The target was an HTH cro/C1-type domain-containing protein from Oscillospiraceae.

Target sequence: MDIQDRIKYIRERLGLSQSEFGEKLMLERSTISLIERKHRNVTDRTIKDICREFNVSYLWLTEGEGDPFLSDESDTTAMFDRIMAGSNETAKALFKSLSKLNDSEWEVIYKIISDVSKTLEQKK

Starting minibinder sequence: SRDRMLFIKALMVGAEVADLQKKSKDPKDLEKLKKIASAALDLIVAIAQNDKKKIKVAEKNFKKAFKELEKLIEKYQ

Computed backbone of the complex, before any changes:
């Protein structure tokens, strides 16, 4: 699934027509149709508006990770959104790079961290 | 996956701590930043070790550190 597929999922999950969905975002129905048909890219402004208006996880919308809708009890999602909206380019680069890793690359990372940690536990 | 996303979030918190350490001259704030970094590191290690009990404890501590980080970001923005 790409971001346009996830936007369509949100609209359908909320039971909204393209017209109703667009109205809440200050966009025309035709704009929503073009996005869902993958004929138009999704702007950063539209991503932020969807997240704010419909209580959608920014991480899920952009990367497909986690739950699509924010729980009021999601303690870490608010901080992630704040960091991504800010100016810390290192934090944003970390997210973008690590989000692309496949399963075997993650296994290597975990093994390295685990091995280093076990070595340090034994140093004493 | 949930654990991978927590791992990424913990690294991003570390990058934010590093940024705030450059901005702060307040010893109390610098000590808080060290504790926040420690909580993030504990979560990273617990996830890499796939230790479910350590992950549960480290995640709770990381969420608590999260609230402290928010206050510091606001202070130094």
């Amino acid at each position: 699934m790409d971001i346009q597929d996830r936007i369509k999922y949100i609209r359908e999950r909320l039971g909204l027509s393209q017209s109703e969905f667009g109205e809440k975002l200050m966009l025309e129905r035709s704009t929503i149709s073009l996005i869902e048909r993958k004929h138009r890219n999704v702007t950063d402004r539209t991503i932020k508006d969807i997240c704010r208006e419909f209580n959608v996880s920014y991480l899920w919308l952009t990367e497909g990770e986690g739950d699509p809708f924010l729980s009021d009890e999601s303690d870490t999602t608010a901080m992630f959104d704040r960091i991504m909206a800010g100016s810390n380019e290192t934090a944003k680069a970390l997210f973008k790079s690590l989000s692309k890793l496949n399963d075997s690359e993650w296994e290597v990372i975990y093994k390295i961290i685990s091995d280093v940690s076990k070595t340090l536990e034994q140093k004493k | 996956s949930r654990d991978r996303m927590l791992f990424i979030k913990a690294l991003m918190v570390g990058a934010e701590v590093a940024d705030l350490q450059k901005k702060s001259k307040d010893p109390k704030d610098l000590e808080k930043l060290k504790k926040i970094a420690s909580a993030a590191l504990d979560l990273i290690v617990a996830i890499a070790q796939n230790d479910k009990k350590k992950i549960k404890v480290a995640e709770k501590n990381f969420k608590k550190a999260f609230k402290e980080l928010e206050k510091l970001i606001e202070k130094y923005q």

All structures and binding outcomes here were predicted by computation, and none was measured in an experiment.

## Mutant 1: Q21E

Relative to the starting design, Q21E seemed to leave predicted complex formation unaffected. The replacement put a negative charge on binder helix 1, but neither glutamine nor glutamate kept up a contact with the target. A hydrogen bond from binder Q49 to target S117 disappeared at no apparent cost. The starting design remained the template, meaning the best design so far.

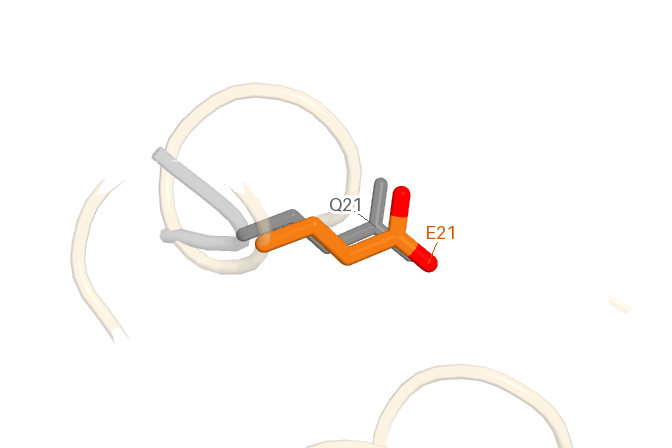
Q21E, with the old side chain in gray and the new in orange; target residues, blue in close-ups, were too distant to be drawn. Here and below, any dashes link polar atoms that lie close in one sampled model; the text follows the consensus of the predictions, so the two can differ.

## Mutant 2: A15V

In the modelled complex, the A15V mutant bound far less favorably than the template. On helix 1, alanine lay against target T90 and A91, and its backbone hydrogen-bonded to target N88. Valine kept the first two neighbors but lost the bond. Its branched side chain may have been too bulky to let the backbone approach closely.

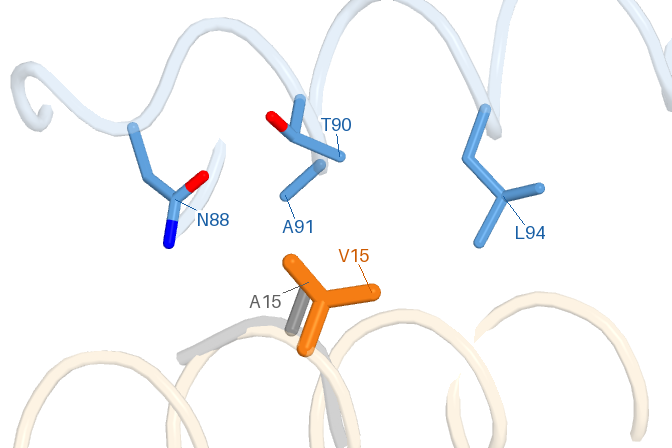
A15V beside target N88, T90, A91 and L94.

## Mutant 3: A15V and E74K

The model suggested that A15V with E74K hindered recognition of the target. Valine again lacked the backbone bond to target N88, this time resting against target A91 and F95. Position 74, on helix 3, made no lasting contact with either side chain. Valine was the likelier cause, although the contacts did not clearly explain why the penalty was smaller than for A15V alone.

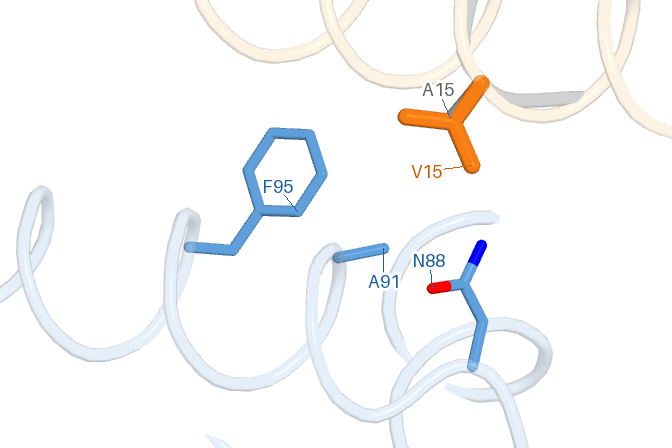
A15V near target N88, A91 and F95, with the old binder overlaid on the new pose.

## Mutant 4: F7I and F66Y

The mutant carrying F7I and F66Y was predicted to bind far less avidly than the template. On helix 1, the smaller isoleucine retained target W106 and Y110 but no longer reached I109. On helix 3, tyrosine hydrogen-bonded to the backbone of target M79 while giving up phenylalanine's contacts with D75 and T76. Either reduced nonpolar coverage or the need to accommodate a hydroxyl could have been responsible.

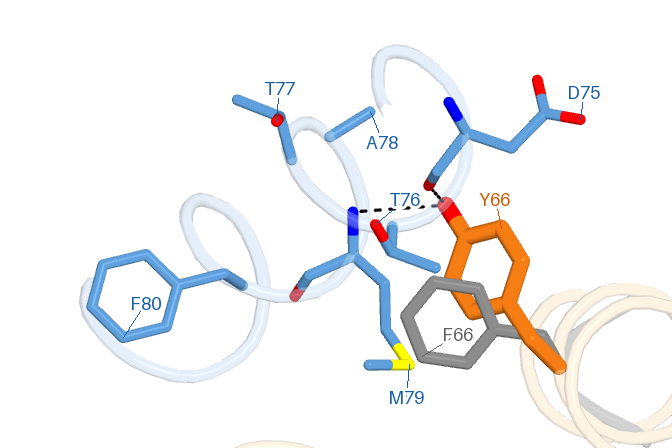
F66Y along the target stretch from D75 to F80.

## Mutant 5: M12I and K63R

Relative to the template, M12I with K63R seemed to disfavor predicted complex formation. Binder M12, on helix 1, sat among target F80, M84, A91 and F95, and isoleucine exchanged M84 for I83. On helix 3, lysine had lain along target D75 and T76, whereas arginine only grazed T76. Flexible methionine may have suited the hydrophobic patch better, but the two replacements were not tested separately.

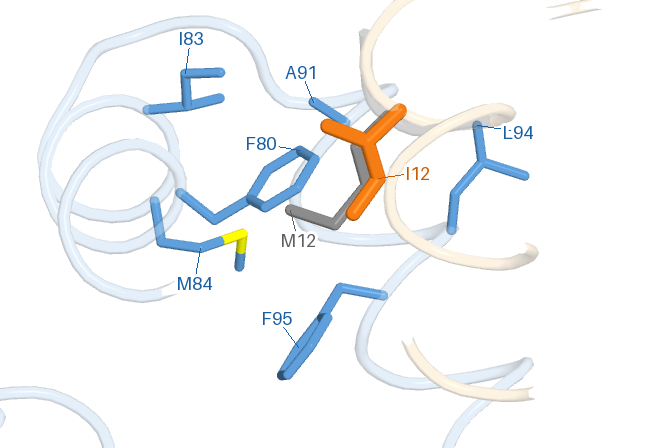
M12I among target F80, I83, M84, A91, L94 and F95.

## Mutant 6: M5P, A18L and F66L

In the modelled complex, the mutant with M5P, A18L and F66L bound more favorably than the template. On helix 3, leucine kept target M79 and traded D75 and T76 for F80, a more hydrophobic setting suited to its side chain. Early in helix 1, proline gave up methionine's contacts with target L59, E65 and F95, while position 18 had no stable contact before or after.

Elsewhere, binder R2 gained a salt bridge to target E107, and binder V13 met target F80. The benefit could not be assigned to any one replacement, and all three entered the new template.

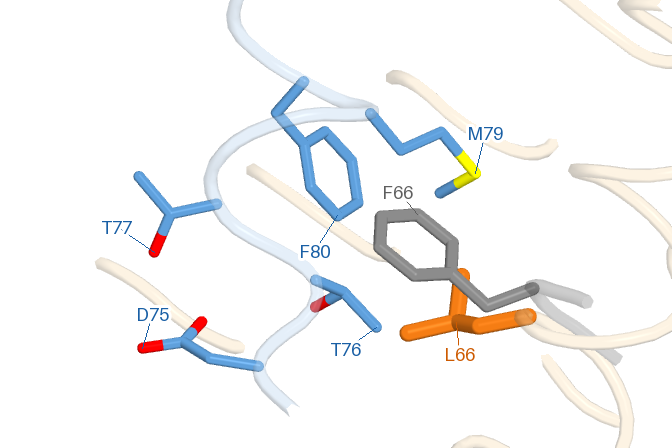
F66L beside target D75, T76, T77, M79 and F80.

## Mutant 7: I44V and I73M

The model suggested that I44V with I73M enhanced recognition of the target. On helix 2, valine preserved the contact with target I113 despite being one carbon smaller. On helix 3, methionine kept target M79 and also reached I83, which binder E16 ceased to touch. The longer nonpolar side chain offered a plausible explanation, though its effect was not isolated. Both replacements were carried forward.

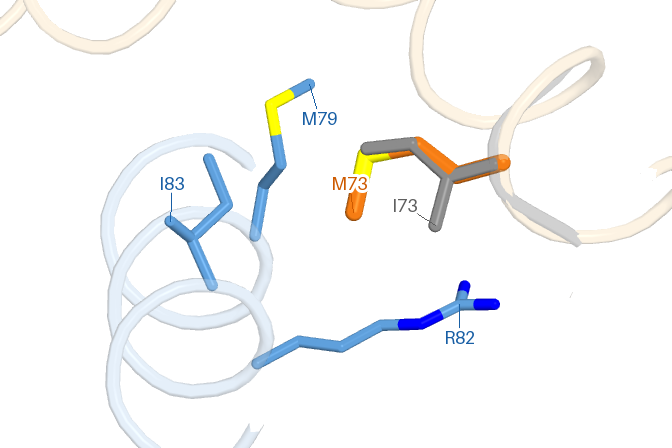
I73M near target M79, R82 and I83, with the old binder overlaid on the new pose.

## Mutant 8: K9L

The K9L mutant was expected to bind more avidly than the template. Lysine, on helix 1, had touched target F80, and leucine touched both F80 and T76. Leucine probably covered this largely nonpolar surface without the cost of drawing a charged group away from water.

Binder M12 also gained target I83, and binder R2 formed a salt bridge with target E73, while binder Q49 and K54 lost their polar links to target E121. K9L joined the template.

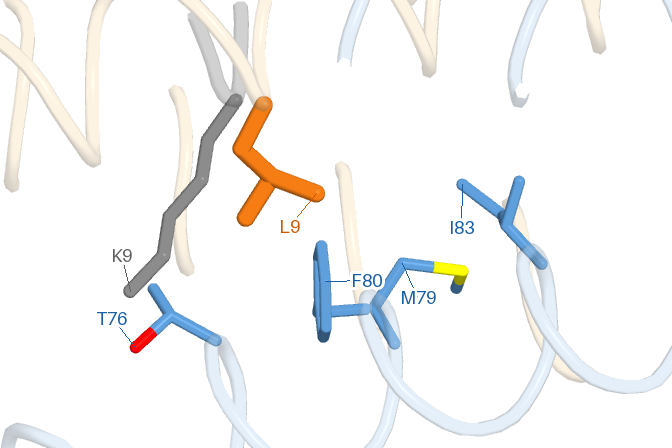
K9L facing target T76, M79, F80 and I83.

## Mutant 9: R4N and E74K

Relative to the template, R4N with E74K seemed to leave predicted complex formation unchanged. On helix 1, asparagine lost arginine's salt bridge to target D103, stayed against W106 and hydrogen-bonded to Y110. At position 74, a salt bridge to target R82 gave way to neighboring positive charges. The new hydrogen bond and a restored bridge from binder K54 to target E121 may have compensated. Neither replacement was kept.

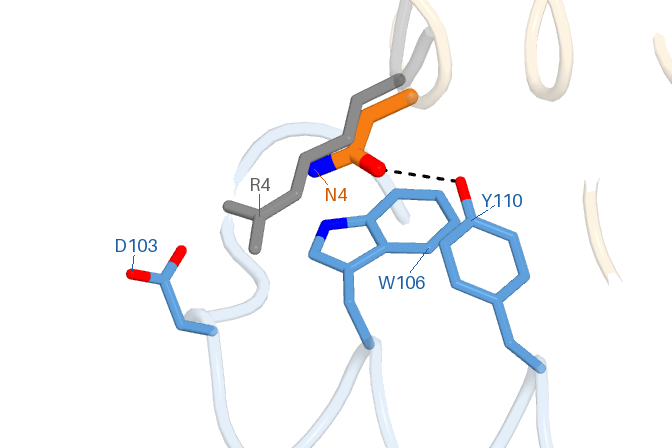
R4N beside target D103, W106 and Y110.

## Mutant 10: E70L

In the modelled complex, the E70L mutant bound about as favorably as the template. Glutamate, on helix 3, had only brushed target M79 and R82, whereas leucine settled against R82. Contact with a flexible, charged side chain perhaps offered little hydrophobic burial, and the template kept E70.

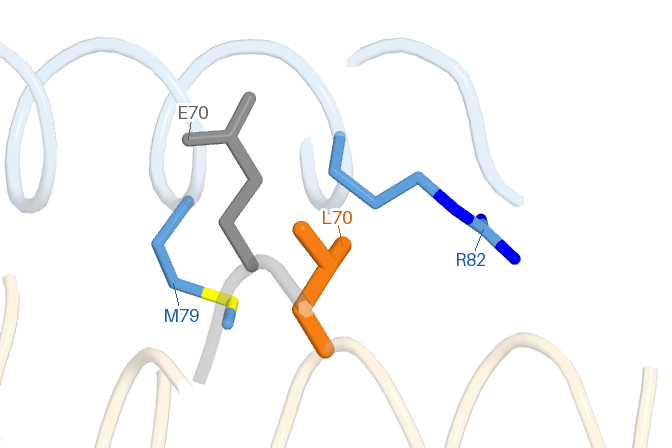
E70L near target M79 and R82.

## Mutant 11: R2H

The model suggested that R2H did not appreciably affect recognition of the target. Arginine, at the start of helix 1, had formed a salt bridge with target E73, while histidine found no lasting partner. Ion pairs exposed to water often contribute little, which may have applied here. The template stayed as it was.

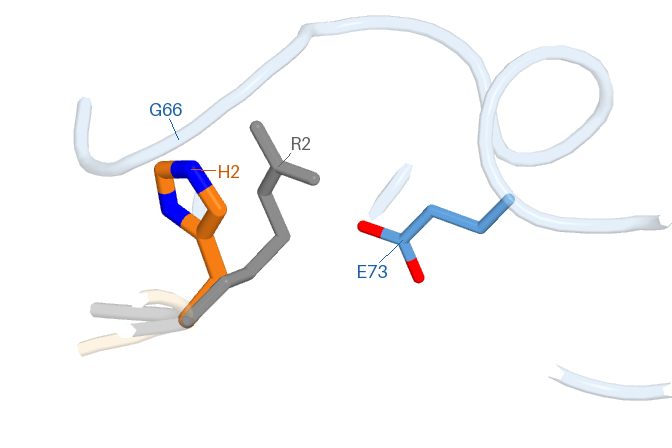
R2H with target G66 and E73.

## Mutant 12: E70K

The E70K mutant was predicted to bind about as well as the template. In place of glutamate's glancing contacts, lysine lay against target R82, bringing like charges together. Water may have screened the repulsion between these mobile side chains. The replacement was not adopted.

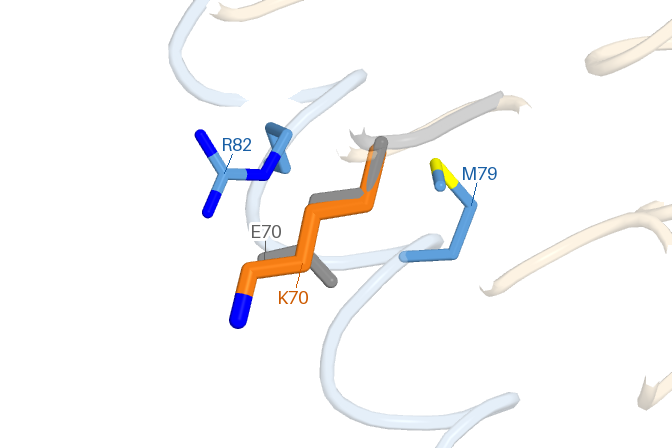
E70K near target M79 and R82.

## Mutant 13: E70T

Relative to the template, E70T seemed to make no difference to predicted complex formation. Threonine, like glutamate, only skimmed target M79 and R82, consistent with a peripheral position. The salt bridge from binder K54 to target E121 returned without evident benefit, and the template was retained.

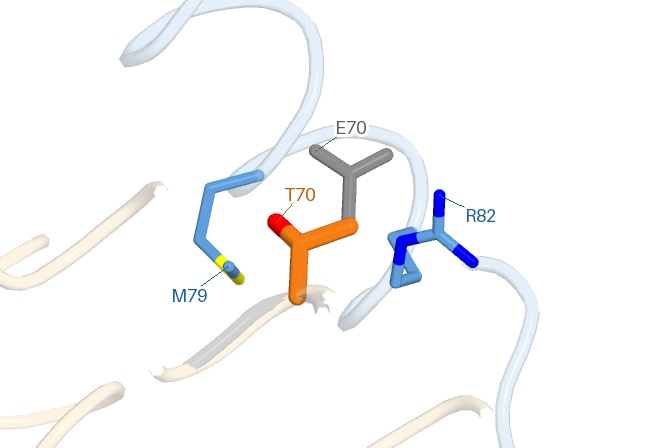
E70T near target M79 and R82, with the old binder overlaid on the new pose.

## Mutant 14: R4N, S24V and M73I

In the modelled complex, the mutant with R4N, S24V and M73I bound about as favorably as the template. Asparagine again exchanged the bridge to target D103 for a hydrogen bond to Y110. Position 24, in a loop, had no persistent target contact in either form.

Isoleucine at position 73 touched target M79 and R82, just as methionine did in this template. That cautioned against crediting methionine alone for mutant 7. None of the three replacements was carried forward.

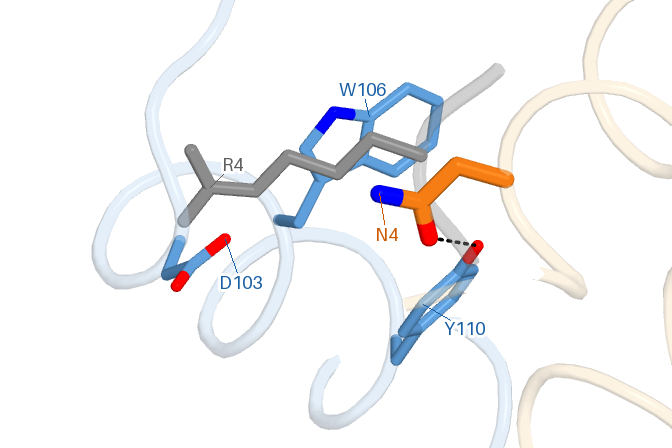
R4N with target D103, W106 and Y110.

## Mutant 15: R2Y and E70D

The model suggested that R2Y with E70D left recognition of the target about the same. Tyrosine lost arginine's bridge to target E73, while aspartate gained a salt bridge and a backbone hydrogen bond to target R82. These effects might have cancelled, but the earlier single replacements suggested that neither position mattered much. The template was unchanged.

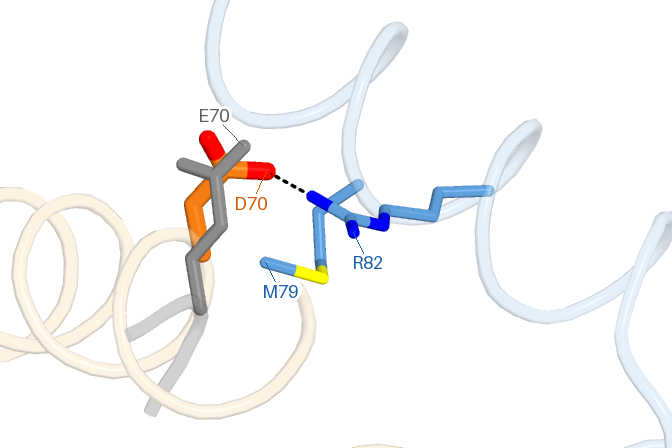
E70D near target M79 and R82.

## Mutant 16: L9I and E16Y

The mutant carrying L9I and E16Y, both on helix 1, was expected to bind less avidly than the template. Isoleucine kept leucine's contacts with target T76 and F80. Tyrosine stayed against target I83 and N88 but lost glutamate's hydrogen bond to N88. That loss echoed A15V and was a plausible cause, although a poorer fit of isoleucine could not be excluded.

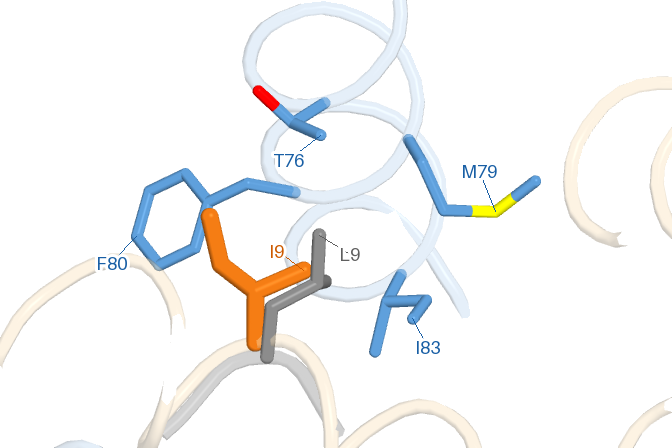
L9I facing target T76, M79, F80 and I83.

## The final design

The best design was mutant 8, which carried M5P, K9L, A18L, I44V, F66L and I73M. It was predicted to bind far more favorably than the starting design, and its interface was modelled with confidence.

Final sequence: SRDRPLFILALMVGAEVLDLQKKSKDPKDLEKLKKIASAALDLVVAIAQNDKKKIKVAEKNFKKALKELEKLMEKYQ

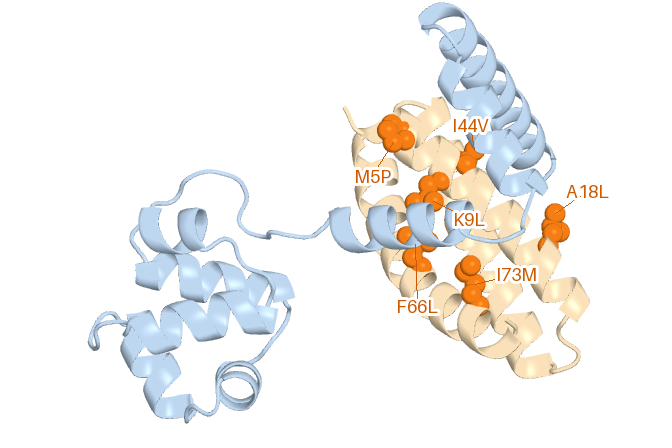
The final complex, with the target in pale blue, the binder in pale orange and side chains that differ from the start as orange spheres.

## What the predictions favored

The predictions favored a nonpolar face on binder helix 1. Aromatic F7 met target W106, I109, Y110 and I113, aliphatic I8 met target F95, L98 and W106, and flexible M12 lay in the patch around target F80 and F95. Leucine in place of lysine at position 9 was the only gain traced to a single replacement. Beside this face, the favored design kept small A15 and polar E16, both hydrogen-bonded to target N88.

On helix 2, nonpolar V44, I47 and A48 covered target Y110 and I113. On helix 3, L66, L69 and M73 gathered around target M79. Binder I8, I47, A48 and L69 were never varied, so their roles rested on contacts alone.

The clearest thing to avoid was valine at binder position 15. The pairs F7I with F66Y, M12I with K63R, and L9I with E16Y were also disfavored. Changing charges at binder positions 2, 4, 70 and 74 of the final template made little predicted difference, which suggested that nonpolar fit and the bonds to target N88 mattered more than peripheral salt bridges.